Varying a two-helix minibinder against a DUF5666 protein

The starting design is a 64-residue minibinder whose two helices lie against a DUF5666 domain-containing protein from Sphingomonadales.

Target sequence: MASEVLNGKTIGVRTAWLIPACLGLFGSSAALAQDREKELTAPPAIYTDLVACKSIADSGQRLACYDEKVAALETAQTSNEVVIADRKQVREARKGLFGLTLPRIRLFSGEGDEGDQITQITGTITKARTIRSGKWLITLEDGAVWQQTDVPRSTMRRPKAGDSIAIKRAALGSYLASVNDGRGFKVKRVVQ

Starting design: HHGGERERRERLERLLNEMQELLMELLVIAYIQLKQAGLLNQRTINAIYRAAMGAQNAFAEALQ

Computed backbone of the complex, before any changes:
């Protein structure tokens, strides 16, 4: 295994050995297109490369593979190249966005089809006060601020810190709040 | 004439609604990214919401 074997140019005859591989390049191109489509519809490579480490028979090489791929995954997550979330985190995000809607465009249909699975939230009131109109302004534990939009009623349960509140989606994109299972009142989420 | 204009408006409506669905998914992702970075608060939530609303309105205006 002399260093003169590494003189590449004496291996030029073996390039004729690669001519059959050129025919495979057309098949390889089709295989590459197939692989690219699978990549776009499968979990990201950063994840699948890590899982593939488990198939390495040598334990030392397997450990090195895991160490490398875990470091790559951690870097990708902290640099925002990937977002890692489970269904619970997605559901909590949807709850945190409750009341912040993007209106659907309805040019010829009157029926609203809400694909959002969150129709109600519950929370704890941390602050409640009236504004100049006598309507309530309510702050929840997560910091969200909700403002009453209907006319205050004398029989309305007065919200205070520590109370439980349920807010549900109602007709025409409105929201209905109920404090401690009391009579409902209309609210909107305040966007500052 | 009649059917062509109605079909064009229906295709435009579907496109705008598909864009709205994508914007809502991006809002969810941005929320999660903010939370994981320790930057989630009502100010940052309202900021990504306003950006999504602005994008939706710009898309609707540009496509009319």
């Amino acid at each position: 295994m002399a260093s003169e074997v590494l003189n590449g140019k004496t291996i030029g005859v073996r390039t004729a050995w690669l001519i059959p591989a050129c025919l495979g390049l057309f098949g390889s191109s089709a295989a590459l297109a197939q692989d690219r489509e699978k990549e776009l519809t499968a979990p990201p490579a950063i994840y699948t490369d890590l899982v593939a480490c488990k198939s390495i028979a040598d334990s030392g090489q397997r450990l090195a593979c895991y160490d490398e791929k875990v470091a790559a995954l951690e870097t990708a997550q902290t640099s925002n190249e990937v977002v890692i979330a489970d269904r619970k985190q997605v559901r909590e995000a949807r709850k945190g966005l409750f009341g912040l809607t993007l209106p659907r465009i309805r040019l010829f249909s009157g029926e609203g089809d809400e694909g959002d699975q969150i129709t109600q939230i519950t929370g704890t009131i941390t602050k409640a006060r009236t504004i100049r109109s006598g309507k309530w302004l309510i702050t929840l534990e997560d910091g969200a601020v909700w403002q009453q939009t209907d006319v205050p009623r004398s029989t309305m349960r007065r919200p205070k810190a520590g109370d439980s509140i349920a807010i549900k989606r109602a007709a025409l994109g409105s929201y209905l709040a109920s404090v401690n299972d009391g009579r409902g009142f209309k609210v909107k989420r305040v966007v500052q | 004439h009649h059917g062509g204009e109605r079909e064009r408006r229906e295709r435009l409506e579907r496109l705008l609604n598909e864009m709205q669905e994508l914007l809502m998914e991006l809002l969810v992702i941005a929320y999660i990214q903010l939370k994981q970075a320790g930057l989630l608060n009502q100010r940052t939530i309202n900021a990504i919401y306003r950006a999504a609303m602005g994008a939706q309105n710009a898309f609707a205006e540009a496509l009319q």

The binder's first helix runs along the target loop from Leu102 to Phe108, then reaches a largely nonpolar patch that includes target Val83, Val90, Ala93 and Leu97. The second helix meets target Leu100 to Pro103, along with target Asp142 to Ala144 and Arg189 to Gln192. All structures and changes in binding described here are computed predictions, not measurements. Each variant is made from the current lead, the best design so far.

Would Met53Glu make the binder better? Probably not; the prediction looks worse. In the binder's second helix, Met53 rests against target Leu102 and Pro103, and a charged carboxylate is likely a poor partner for those nonpolar side chains. The variant cannot be placed reliably on the target, so its new contacts are unknown. Methionine stays.

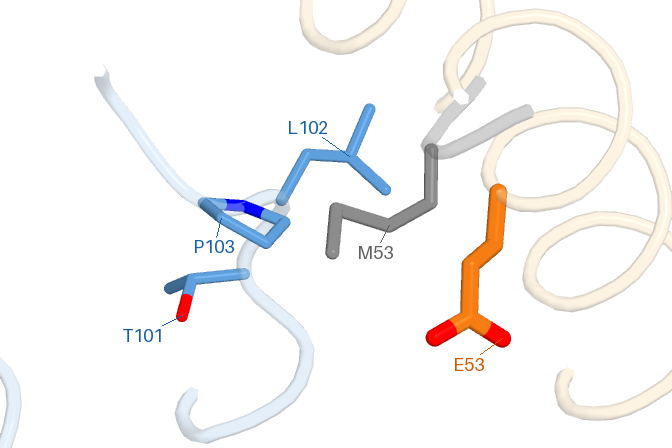
Met53Glu, with the old side chain in gray, the new one in orange, and target Thr101, Leu102 and Pro103 in blue. The close-ups each come from a single predicted structure, whose polar contacts are dashed; a bond that most other predictions lack is treated as absent in the text.

Is the variant with Asn17Glu and Tyr31Phe an improvement over the current lead? No, it is a predicted step backward. In the first helix, binder Asn17 touches target Ile105 and hydrogen-bonds to its backbone, whereas glutamate forms a salt bridge with target Arg104. Binder Phe31 keeps the tyrosine's contacts with target Ala93, Gly96 and Leu97. Elsewhere, the binder gains contacts with target Phe108 but loses some packing on target Thr101, Leu102 and Ile105. Losing the backbone bond may matter, but neither mutation is tested alone, and both are dropped.

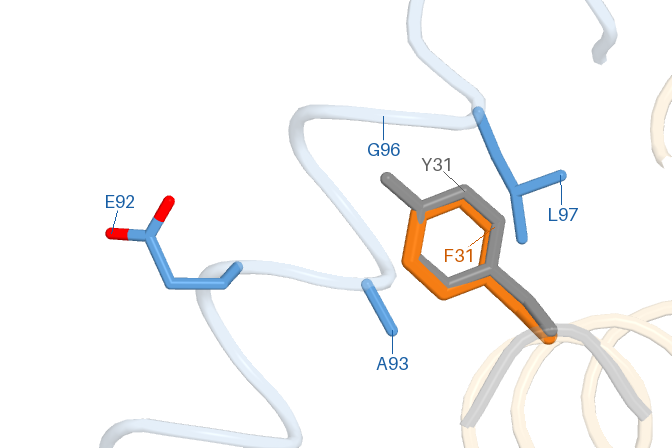
Tyr31Phe beside target Glu92, Ala93, Gly96 and Leu97.

What would you expect if Leu26Gln were applied to the binder? Expect stronger binding, probably. Neither side chain makes a lasting contact with the target from this first-helix position. Binder Glu13 loses its contact with target Ile105, and binder Glu21 its salt bridge with target Arg104, so the contacts do not explain the gain. This variant becomes the current lead.

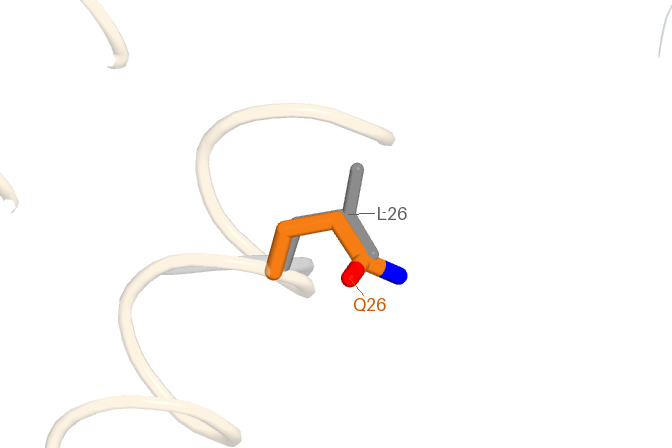
Leu26Gln, with no target residue near enough to be drawn.

Where does the Gln20Ser variant land relative to the current lead? Above it, by prediction. Binder Gln20, in the first helix, touches target Leu102 and Arg104 and hydrogen-bonds to the leucine's backbone. Serine keeps only the arginine contact, but its neighbors engage more: binder Glu21 regains its salt bridge, binder Asn17 bonds to the backbone of target Ile105, and binder Glu13 returns to that isoleucine. These gains may outweigh the losses, which include some packing on target Leu107 and Phe108. The serine is carried forward.

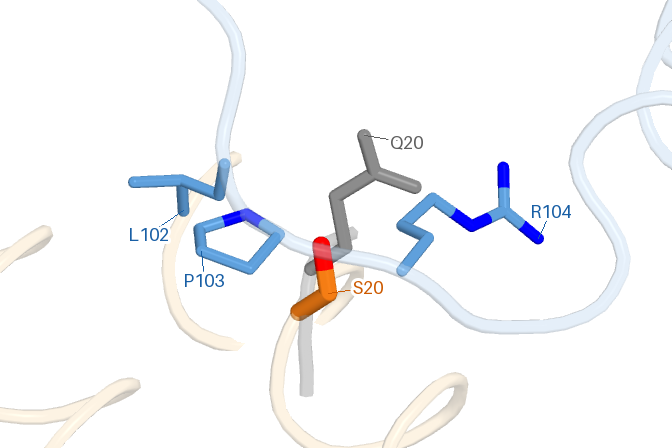
Gln20Ser beside target Leu102, Pro103 and Arg104.

What does Ile48Met do to the binder's affinity for the target? Nothing meaningful; predicted affinity holds steady. Binder Ile48, in the second helix, has no consistent target contact. Methionine only grazes target Leu97, while binder Glu13 picks up target Leu107, and these additions are apparently too small to matter. Isoleucine stays.

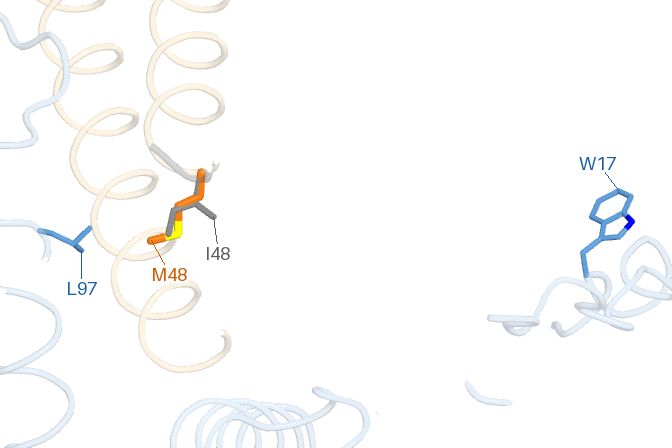
Ile48Met with target Trp17 and Leu97.

Does the Ile45Pro variant show enhanced affinity over the current lead? No, its predicted affinity is greatly diminished. Binder Ile45 only brushes target Leu97, Leu100 and Arg189, yet with proline there is no trustworthy model of the complex. Proline lacks the backbone amide hydrogen that a helix uses for bonding, so a disturbed second helix is a likelier cause than the loss of such light contacts. The mutation is dropped.

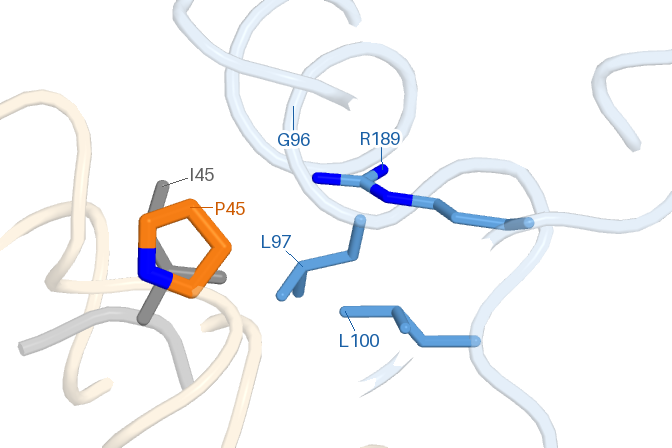
Ile45Pro with target Gly96, Leu97, Leu100 and Arg189.

Would Ser20Glu make the binder better? Probably not; modelled binding looks unchanged. Where binder Ser20 touches only target Arg104, glutamate adds a salt bridge to it and reaches target Leu102. The cost of pulling a charged group out of water may offset these gains. Since glutamate is about as large as glutamine, small size alone cannot explain serine's earlier advantage. Serine stays.

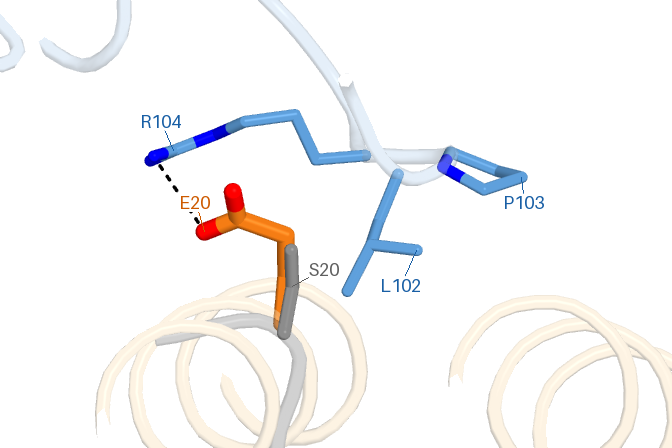
Ser20Glu beside target Leu102, Pro103 and Arg104.

Is the Tyr49His variant an improvement over the current lead? No, the prediction is a long step backward. From the second helix, binder Tyr49 lies against target Leu100, Thr101, Leu102 and Val191 and hydrogen-bonds to the threonine's backbone. Histidine retains only target Leu100 and Val191, suggesting that its smaller, more polar ring cannot span the site. A new contact between binder Val28 and target Leu97 does not compensate, and tyrosine stays.

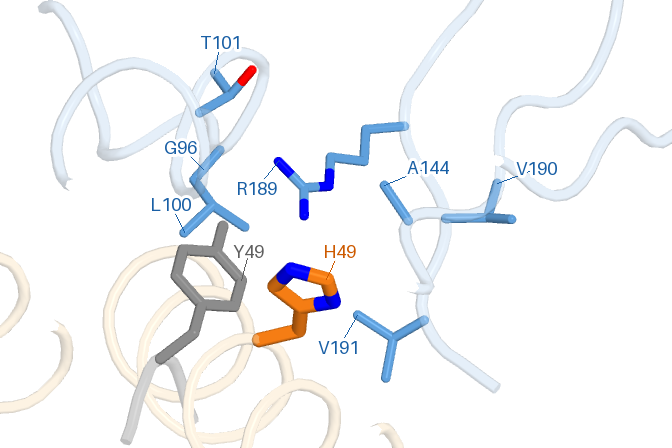
Tyr49His among target residues including Leu100, Thr101 and Val191.

What would you expect from Ala52Pro? Expect much weaker binding. Binder Ala52 sits against target Leu102, which proline hardly reaches. Alanine suits a helix well, so the mutation probably strains the second helix as well as loosening a snug nonpolar contact. It is not kept.

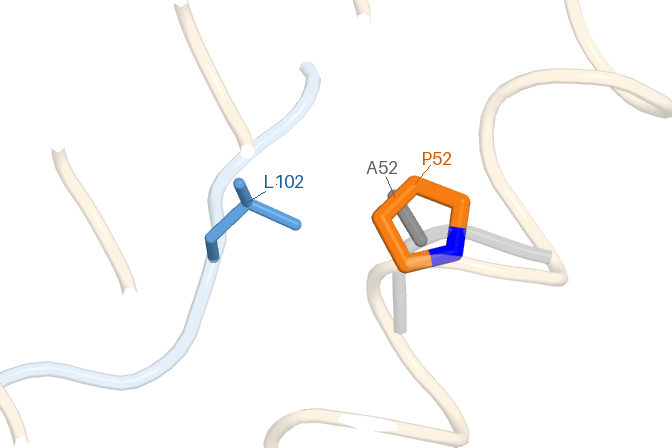
Ala52Pro beside target Leu102.

Where does the Arg50Pro variant land relative to the current lead? Far below it in the predictions. Binder Arg50 has only glancing contact with target Val191 and Gln192, and proline holds on to neither. Packing on target Thr101, Leu102 and Ile105 thins, although the first helix gains contacts with target Asn80, Leu97 and Phe108. Such scattered changes fit a distorted second helix altering the whole fit. Arginine stays.

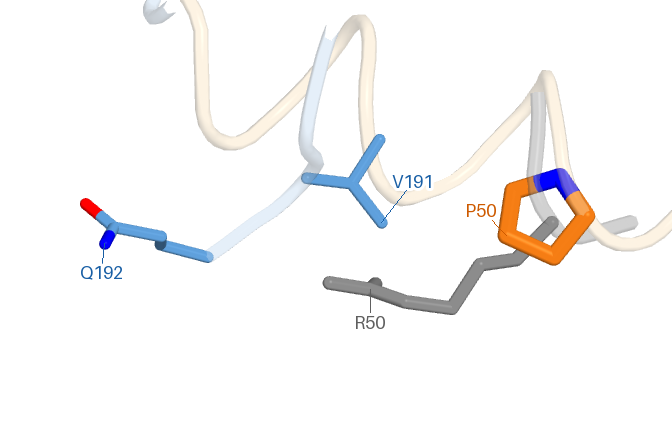
Arg50Pro beside target Val191 and Gln192.

What does Ala51Leu do to the binder's affinity? It lowers the predicted affinity sharply. Neither residue keeps in contact with the target from this second-helix position, but the binder shifts. Binder Tyr49 loses its packing and hydrogen bond with target Thr101, and binder Met24 leaves target Leu102, while binder Leu63 meets target Ile105. The original arrangement may lack room for the bulkier leucine. Alanine stays.

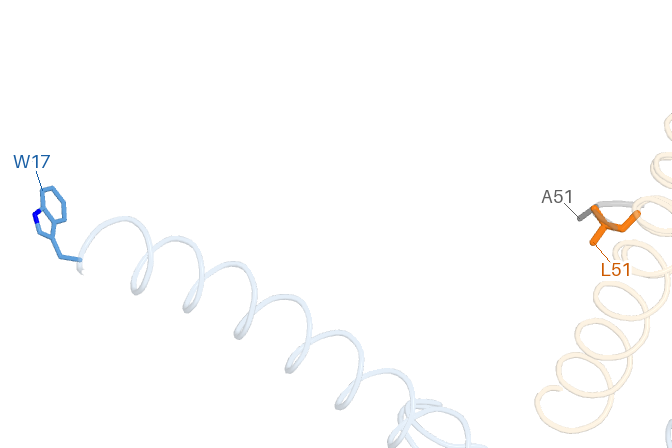
Ala51Leu with target Trp17.

Does the Gln33Arg variant show enhanced affinity over the current lead? No, the computed affinity is comparable. Binder Gln33, in the first helix, leans on target Val83. Arginine preserves that contact and adds a hydrogen bond to the backbone of target Asn80, which may be worth little in competition with water. Glutamine stays.

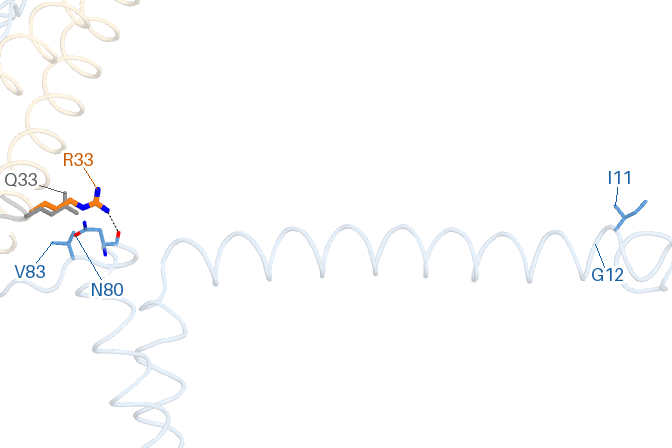
Gln33Arg with target Ile11, Gly12, Asn80 and Val83.

Would Ala55Val make the binder better? Probably not; the prediction looks about the same. Neither alanine nor valine settles against the target from this second-helix position, and the extra bulk seems to be tolerated without adding anything. The current lead stands.

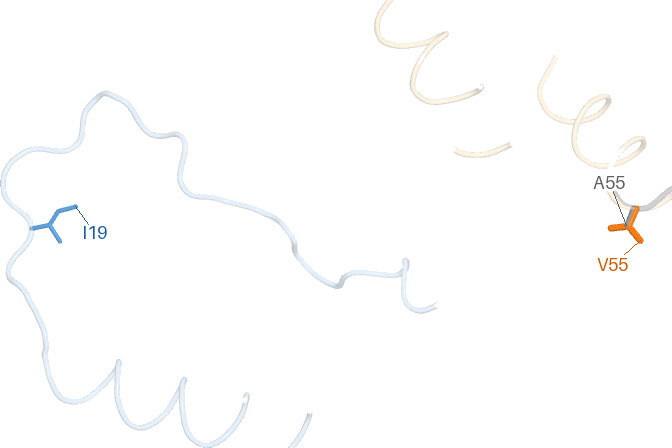
Ala55Val with target Ile19.

Is the variant with Leu22Phe and Phe59Tyr an improvement over the current lead? Yes, a predicted improvement. Binder position 22, in the first helix, and position 59, in the second, make no sustained target contact before or after, so the contacts offer no explanation. The new side chains might help the binder's own packing, but neither can be credited separately. Both are carried forward.

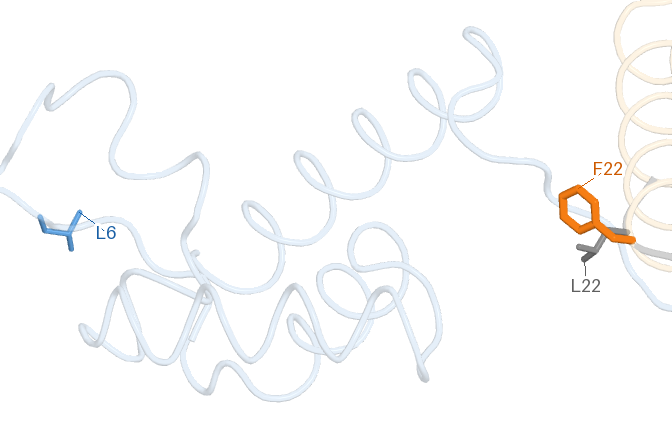
Leu22Phe with target Leu6.

What would you expect if Gln56Tyr were applied to the binder? Stronger binding is expected. Binder Gln56, in the second helix, touches target Pro103 and hydrogen-bonds to its backbone. Tyrosine keeps the packing and gives up the bond, while binder Ser20 now bonds to that backbone and binder Tyr49 loses contact with target Leu102. Aromatic rings often sit well against proline, which, together with the serine's new bond, may explain the gain. The mutation is kept.

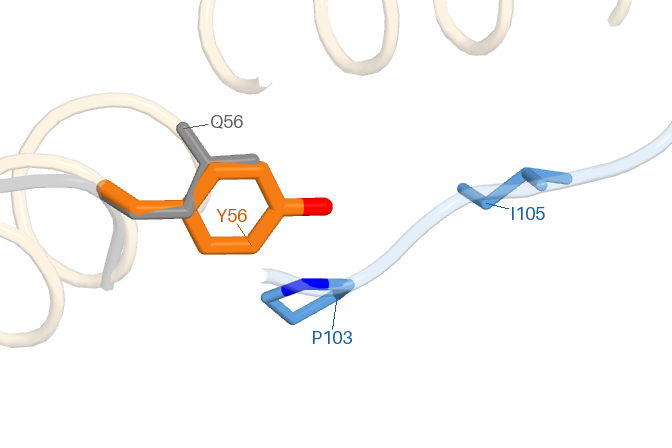
Gln56Tyr beside target Pro103 and Ile105, with the old binder laid onto the new pose.

The best design overall carries Gln20Ser, Leu22Phe, Leu26Gln, Gln56Tyr and Phe59Tyr. It is predicted to bind far better than the start, and its interface is modelled with confidence.

Final design: HHGGERERRERLERLLNEMSEFLMEQLVIAYIQLKQAGLLNQRTINAIYRAAMGAYNAYAEALQ

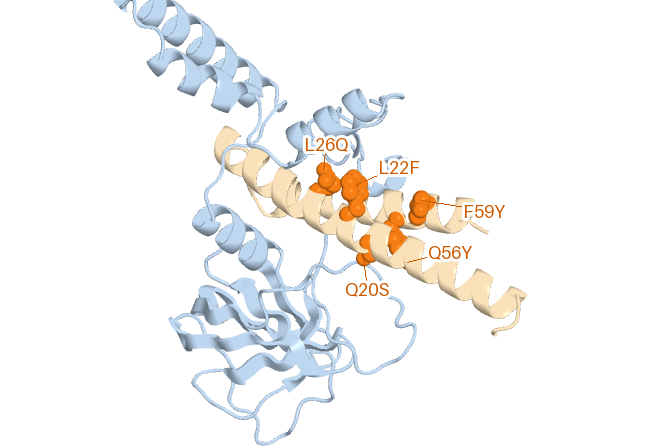
The whole final complex, with the target in pale blue, the binder in pale orange, and the side chains that differ from the start as orange spheres.

The predictions favor a binder that holds the target loop from Leu100 to Leu107 through nonpolar packing and backbone hydrogen bonds. On the binder's second helix, that means tyrosine at 49 for its reach and hydrogen bond, alanine at 52 and methionine at 53 against target Leu102, and tyrosine at 56 against target Pro103. On the first helix, serine or glutamate at 20 fares better than glutamine. In the best design, binder Asn17 also bonds to the backbone of target Ile105, and binder Glu21 pairs with target Arg104. Beyond the loop, binder Tyr31 and Ile32 cover the patch around target Ala93, and binder Gln42 bonds to target Asp142 and Arg189. None of those five binder residues is varied alone, so their preferences remain open.

Away from direct contact, the predictions favor binder Gln26 and the pairing of binder Phe22 with Tyr59. They disfavor proline at binder positions 45, 50 and 52, histidine at 49, a bulky leucine at 51 and a charged glutamate at 53. An added salt bridge or hydrogen bond does not by itself promise stronger predicted binding, and keeping the second helix intact and seated against the target loop appears to matter more.